# Antibody Fv design against thymidylate kinase

Target, thymidylate kinase: MNDTVNHPRYYTAYKGIEVIQLTEQLPFNRGNAVKYVARAGLKSKETEVQDLEKAAWYIQREIARIKEEAK

Starting Fv, numbered sequentially along each chain: VH: EVQLVESGGGLVQPGGSLRLSCAASGYTDDVYYINWVRQAPGKGLEWVGRIFPGDSDTQYSGKFKGRFTISADTSKNTAYLQMNSLRAEDTAVYYCARADFLYMFGPDVWGQGTLVTVSS VL: DIQMTQSPSSLSASVGDRVTITCRSSQSIKDLLGNNNLEWYQQKPGKAPKLLIYKASNLESGVPSRFSGSGSGTDFTLTISSLQPEDFATYYCFQGTFTGSTFGQGTKVEIK

The two are predicted to dock like this:
Amino acid sequence: MNDTVNHPRYYTAYKGIEVIQLTEQLPFNRGNAVKYVARAGLKSKETEVQDLEKAAWYIQREIARIKEEAK
Amino acid sequence: EVQLVESGGGLVQPGGSLRLSCAASGYTDDVYYINWVRQAPGKGLEWVGRIFPGDSDTQYSGKFKGRFTISADTSKNTAYLQMNSLRAEDTAVYYCARADFLYMFGPDVWGQGTLVTVSS
Amino acid sequence: DIQMTQSPSSLSASVGDRVTITCRSSQSIKDLLGNNNLEWYQQKPGKAPKLLIYKASNLESGVPSRFSGSGSGTDFTLTISSLQPEDFATYYCFQGTFTGSTFGQGTKVEIK
Repeated sequence: MNDTVNHPRYYTAYKGIEVIQLTEQLPFNRGNAVKYVARAGLKSKETEVQDLEKAAWYIQREIARIKEEAK
Repeated sequence: EVQLVESGGGLVQPGGSLRLSCAASGYTDDVYYINWVRQAPGKGLEWVGRIFPGDSDTQYSGKFKGRFTISADTSKNTAYLQMNSLRAEDTAVYYCARADFLYMFGPDVWGQGTLVTVSS
Repeated sequence: DIQMTQSPSSLSASVGDRVTITCRSSQSIKDLLGNNNLEWYQQKPGKAPKLLIYKASNLESGVPSRFSGSGSGTDFTLTISSLQPEDFATYYCFQGTFTGSTFGQGTKVEIK
């Protein structure tokens, strides 16, 4: 059982890898996109699609940010 | 179940400043914007701006750039609208509003509004 | 900023009438996933706006089925198939992108 507030089990499902170790190094939108891709289906099967939709939203937000900076 | 309550409206002289608060309660998704929208007496709705509390990023209508600032304190579930250099045409009911749905810009939850009157 | 133009600015109608309101954007509001991020709101005097339609054509929960939305790209329509006494109100379209949002100027629907 691994349900501590700081390290929810669904963030540690990948063989000794905590997703937060990577996502803390990424810009905000990119880190959140990776977080929701990695989490999809692990927290709850009922929310798998929703997690992927959140990831897509953060990717779109990052693309918009980059385009706005290029102006 | 999500509720928003604005406060801080009132009478202010031209050139003055006022800070509005938007307190949120109830369950919410972690992907949302808090918008500020105003409505002058007898006029239509006007989008002022919004904040993404997750990273404090803001967008503003070009009409208000430089005079209005939106911020949030996530520990208090509260967003703020700081209004400076107020003018008579800023007289309006000010709403805060939040989308409760994933990846939607349009709000589905609205506060009751707070009246700001700018008059000598 | 994207401009949103509603038509008409006002209209008079009787209970039972079919009402159509249009909204035109100055440029396409479709996102990278193909969604039209266009909402329709109803507002009665002294009240906050109420969401009717989201993403151009989706009926919000609890909104009567006589309301419908259609359109894509730059041209959008709100339709009330049979106007009821509680539908006399002002209607607004709203667009959003990651860089900003805009309301249309509103359409007041009055009793004939």

All structures and binding outcomes here came from computational prediction rather than measurement.

## Round 1: heavy-chain G54Y

Heavy-chain G54Y was predicted to weaken binding. The glycine, in CDR-H2, had only grazed target F28, and with tyrosine there the complex could not be modelled confidently. A large ring may not have fitted so close to the target. The starting design remained the parent, the best design so far.

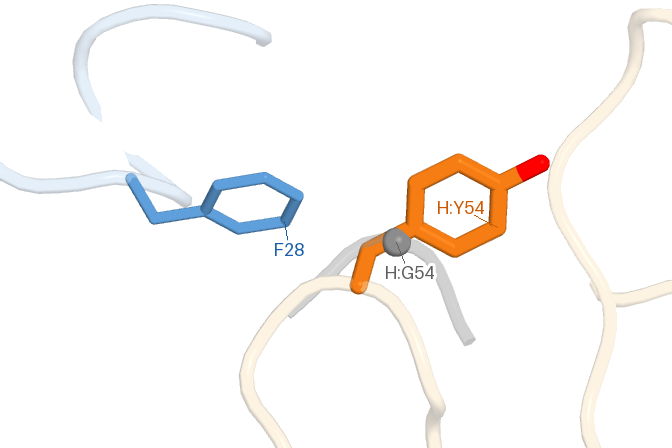
Heavy-chain G54Y beside target F28, with the old side chain gray, the new one orange and target residues blue. Here and below, any dashes link polar atoms that lie close in one sampled model; the text follows the consensus of the predictions, so the two can differ.

## Round 2: light-chain F98Y

Light-chain F98Y scored far below the parent. The CDR-L3 phenylalanine had rested against target W57, Q60, R61 and A64, whereas the variant had no reliable pose. Tyrosine adds only a hydroxyl, which suggested that the site had little tolerance for extra length or polarity.

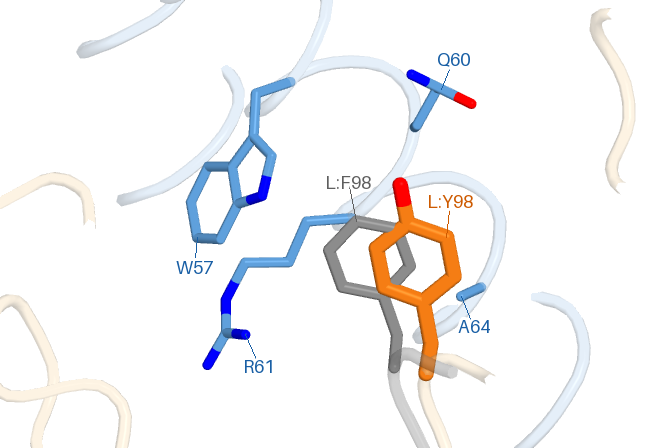
Light-chain F98Y with target W57, Q60, R61 and A64.

## Round 3: heavy-chain Y103R

Heavy-chain Y103R scored about level with the parent and was not kept. The CDR-H3 tyrosine had lain against target E53 and W57. Arginine found no lasting partner, despite the acidic E53, and light-chain L32 stopped packing against target Q60. These contacts were apparently dispensable.

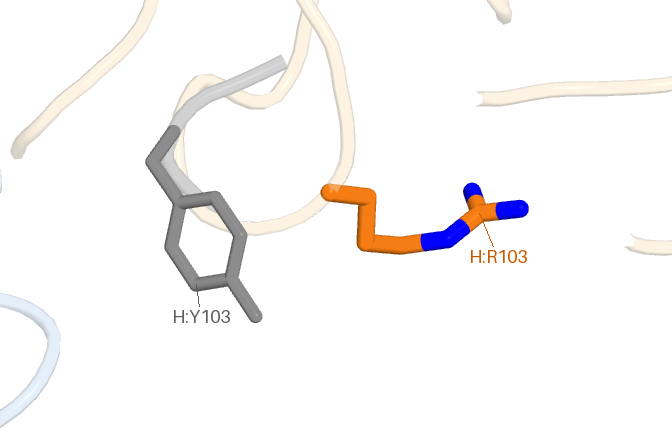
Heavy-chain Y103R, with the old binder overlaid on the new pose and no target residue near enough to draw.

## Round 4: heavy-chain D55Q

With heavy-chain D55Q, predicted binding weakened. This CDR-H2 aspartate had touched target F28 and formed a salt bridge with target R61. The variant's placement was uncertain, but neutral glutamine cannot form a salt bridge, a plausible reason for the drop.

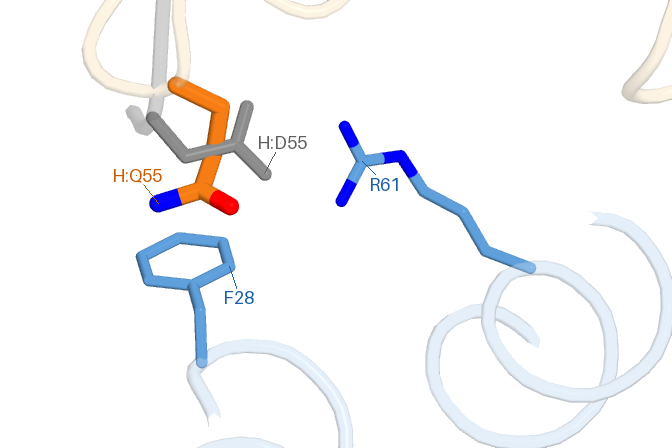
Heavy-chain D55Q with target F28 and R61.

## Round 5: heavy-chain V31I

Heavy-chain V31I was predicted to strengthen binding and became the new parent. In CDR-H1, isoleucine met the same target residues as valine had: K54, W57 and Y58. Its extra carbon probably filled the space between the aromatic rings and the lysine's hydrocarbon stem more snugly.

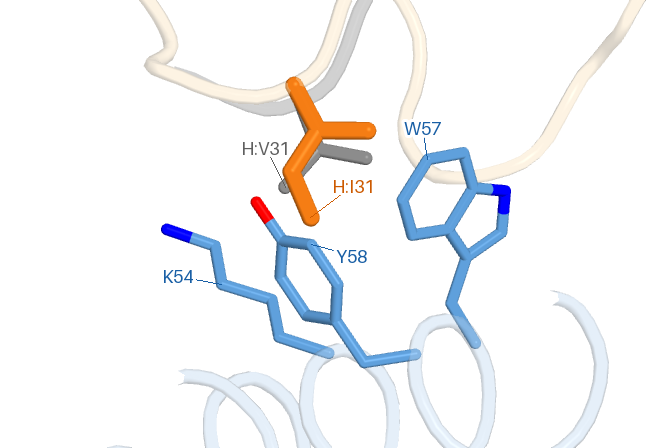
Heavy-chain V31I with target K54, W57 and Y58.

## Round 6: heavy-chain D55R

The heavy-chain D55R variant fell far below the parent. It gave no dependable pose, having replaced the acidic partner of target R61 with another positive charge. Neutralizing this position had hurt and reversing it hurt greatly, a pattern consistent with charge pairing.

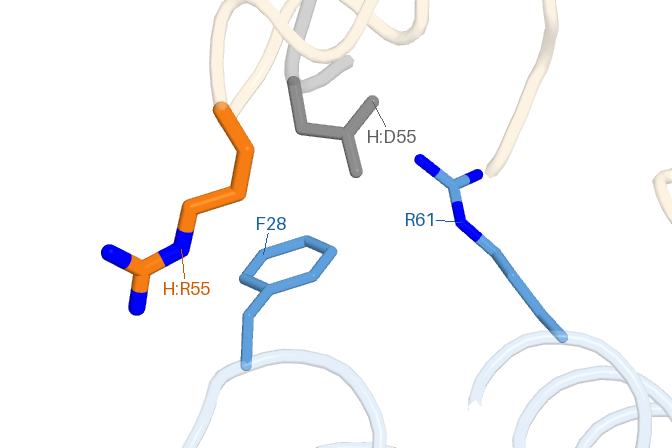
Heavy-chain D55R with target F28 and R61.

## Round 7: heavy-chain F52E

Heavy-chain F52E was predicted to weaken binding sharply. The CDR-H2 phenylalanine had nestled among target F28, W57, Y58 and R61, and the glutamate variant could not be placed with confidence. Even with an arginine nearby, a carboxylate was probably a poor substitute for a ring in such aromatic surroundings.

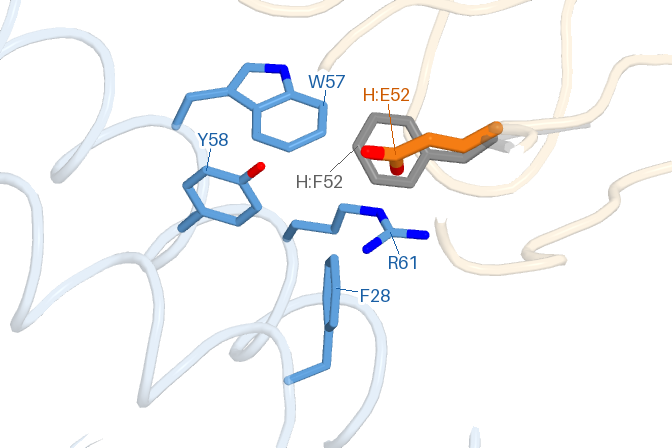
Heavy-chain F52E overlaid on the earlier design's pose, with target F28, W57, Y58 and R61.

## Round 8: light-chain T97N

Light-chain T97N scored well below the parent, a large loss. The threonine had no consistent contact with the target and the variant had no trustworthy pose, so contacts did not explain the result. An effect on the shape of CDR-L3, next to light-chain F98, was one possibility.

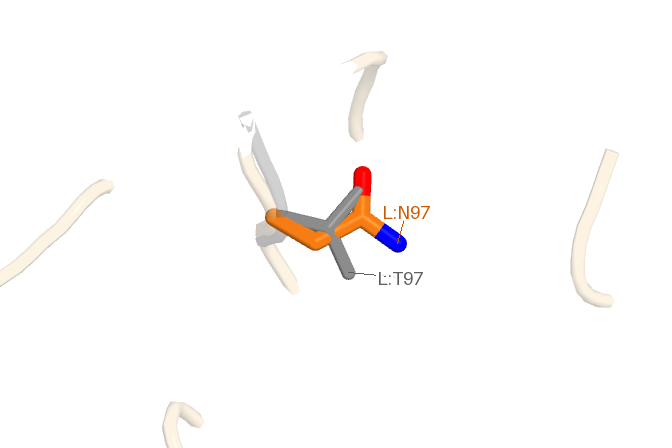
Light-chain T97N overlaid on the earlier design's pose, with no target residue near enough to draw.

## Round 9: light-chain F98R

Predicted binding was much weaker with light-chain F98R. Arginine retained the contact with target A64 but gave up W57, Q60 and R61. Light-chain L32 lost its backbone hydrogen bond to target Q60, and heavy-chain Y103 left target E53. Heavy-chain F101 gained contacts with target E53, K54 and W57, evidently too little to compensate. A flexible, charged side chain seemed unable to do the phenyl ring's job.

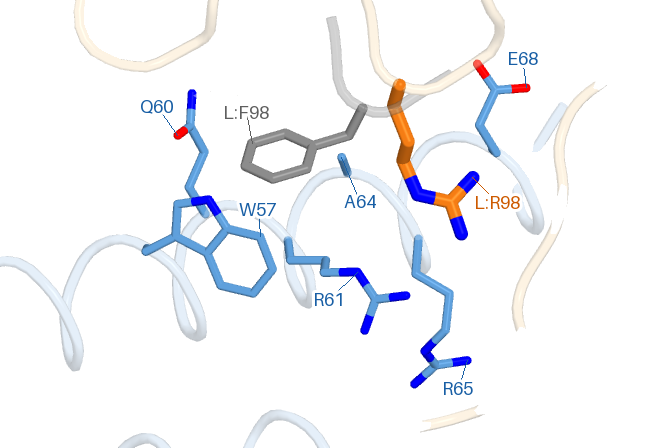
Light-chain F98R with target W57, Q60, R61, A64, R65 and E68.

## Round 10: heavy-chain F52H and L102K, light-chain T99V

Together, heavy-chain F52H, heavy-chain L102K and light-chain T99V scored above the parent, and all three were carried forward. Histidine kept a flat ring against target F28 and W57, though not the contacts with Y58 and R61. In CDR-H3, leucine had touched target K54, while lysine had no stable contact. In CDR-L3, valine settled against target E68, which threonine had only brushed in the parent.

Elsewhere, heavy-chain F101 engaged target E53, K54 and W57, as heavy-chain Y103 left E53. Light-chain L32 and L33 stopped packing against target I63 and Q60, respectively. No single change could be credited, and the F101 contacts had also appeared in the much poorer variant of round 9.

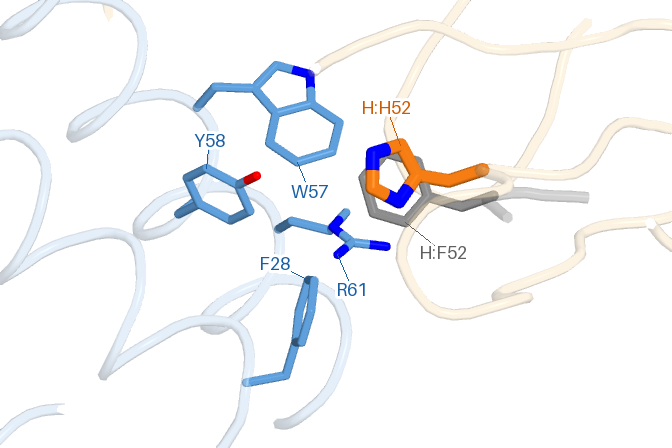
Heavy-chain F52H with target F28, W57, Y58 and R61.

## Round 11: heavy-chain G54A

Heavy-chain G54A left predicted binding essentially unchanged, and glycine stayed. Alanine skimmed target F28 just as glycine had. Taken with round 1, this suggested room for a methyl group but not for a bulky ring.

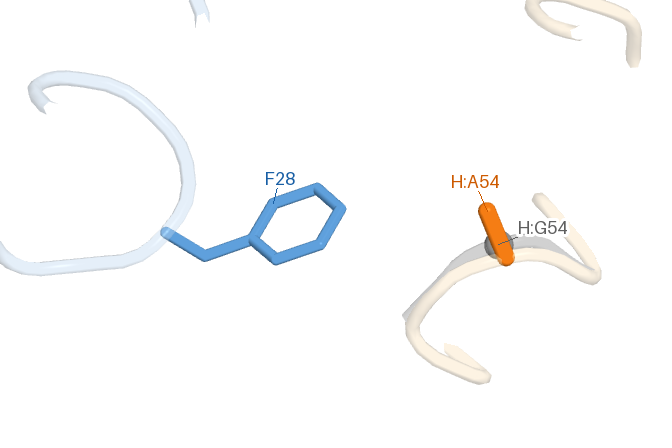
Heavy-chain G54A beside target F28.

## Round 12: heavy-chain H52Q

Heavy-chain H52Q scored below the parent. Glutamine still reached target W57 but lost F28. It can mimic some of histidine's hydrogen bonding, so the drop pointed to the ring as the useful feature.

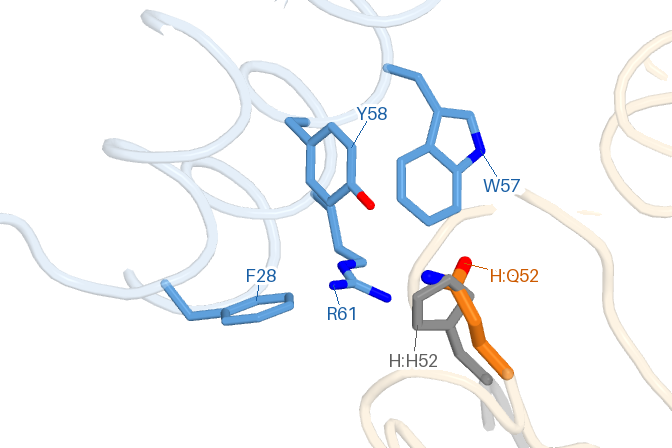
Heavy-chain H52Q with target F28, W57, Y58 and R61.

## Round 13: heavy-chain D57G

Heavy-chain D57G strengthened predicted binding and was adopted. The CDR-H2 aspartate had formed a salt bridge with target R61, which glycine only grazed, so the contacts did not account for the gain. Heavy-chain D55 still paired with R61, and perhaps a second acid was redundant or glycine let the loop relax.

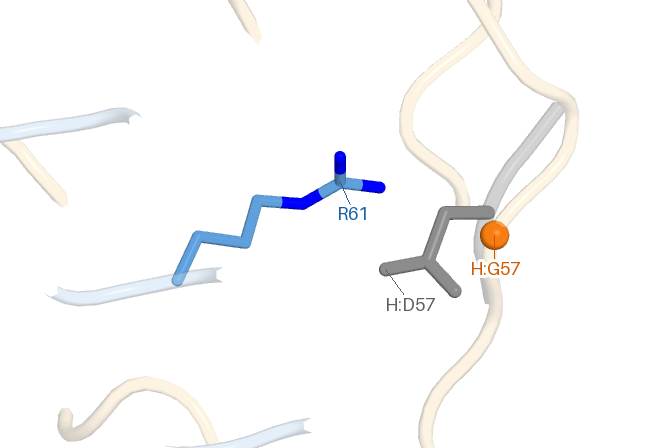
Heavy-chain D57G beside target R61.

## Round 14: light-chain F98T

Light-chain F98T dropped the design far below the parent. Phenylalanine had covered target W57, Q60 and R61, whereas the small threonine touched only A64. The salt bridge from heavy-chain D30 to target K54 also disappeared, as did the contact between light-chain V99 and target E68. Losses in both chains suggested that the ring helped seat the whole Fv.

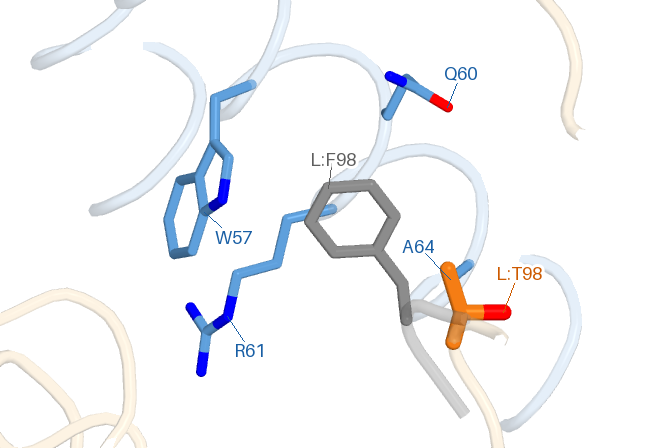
Light-chain F98T with target W57, Q60, R61 and A64.

## Round 15: heavy-chain H52I

Heavy-chain H52I was predicted to weaken binding, so histidine stayed. In this parent it contacted target F28, W57 and R61, of which isoleucine kept only W57. Hydrophobicity alone apparently could not replace a flat ring.

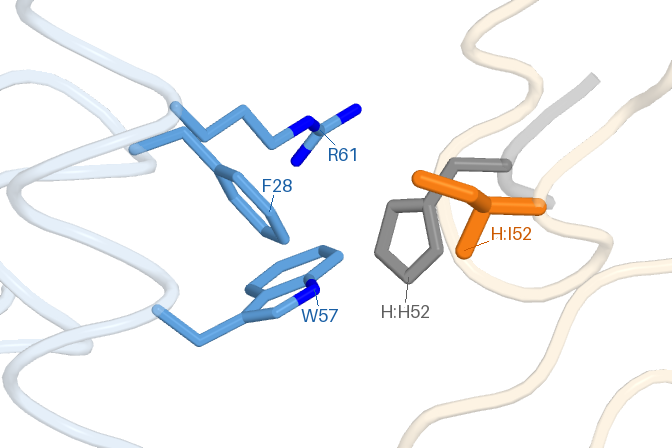
Heavy-chain H52I with target F28, W57 and R61.

## The resulting design

The best design came from round 13 and carried heavy-chain V31I, F52H, D57G and L102K with light-chain T99V. It scored far above the starting design, and its interface was predicted with confidence.

Final sequence: VH: EVQLVESGGGLVQPGGSLRLSCAASGYTDDIYYINWVRQAPGKGLEWVGRIHPGDSGTQYSGKFKGRFTISADTSKNTAYLQMNSLRAEDTAVYYCARADFKYMFGPDVWGQGTLVTVSS VL: DIQMTQSPSSLSASVGDRVTITCRSSQSIKDLLGNNNLEWYQQKPGKAPKLLIYKASNLESGVPSRFSGSGSGTDFTLTISSLQPEDFATYYCFQGTFVGSTFGQGTKVEIK

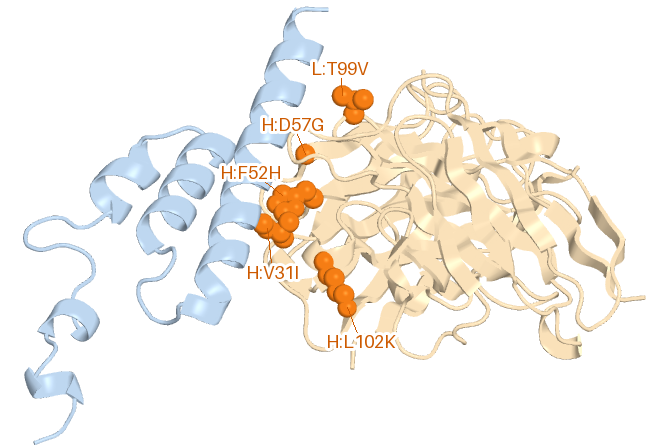
The final complex, with the target pale blue, the binder pale orange and side chains that differ from the start as orange spheres.

## What this target wants from a binder

The predictions favored surrounding target W57, on a helical surface, with rings and nonpolar side chains: heavy-chain I31, Y33, H52, F101 and M104, and light-chain F98. Light-chain 98 needed phenylalanine among the residues tried. Heavy-chain 52 did best with an aromatic ring that also reached target F28, and heavy-chain 31 preferred isoleucine to valine.

Around this core, the predictions favored an acid at heavy-chain 55, facing target R61. The final model also paired heavy-chain D29 and D30 with target K54, with hydrogen bonds from D30 to target Y36 and from the light-chain L32 backbone to target Q60, though none of these binder residues was varied.

Changes to avoid, by these predictions, were replacing light-chain F98, putting asparagine at light-chain 97, adding bulk at heavy-chain 54, and removing the ring at heavy-chain 52 or the negative charge at heavy-chain 55. Not every contact deserved protection: heavy-chain Y103 was replaceable, and heavy-chain 57 scored higher as glycine despite losing a salt bridge.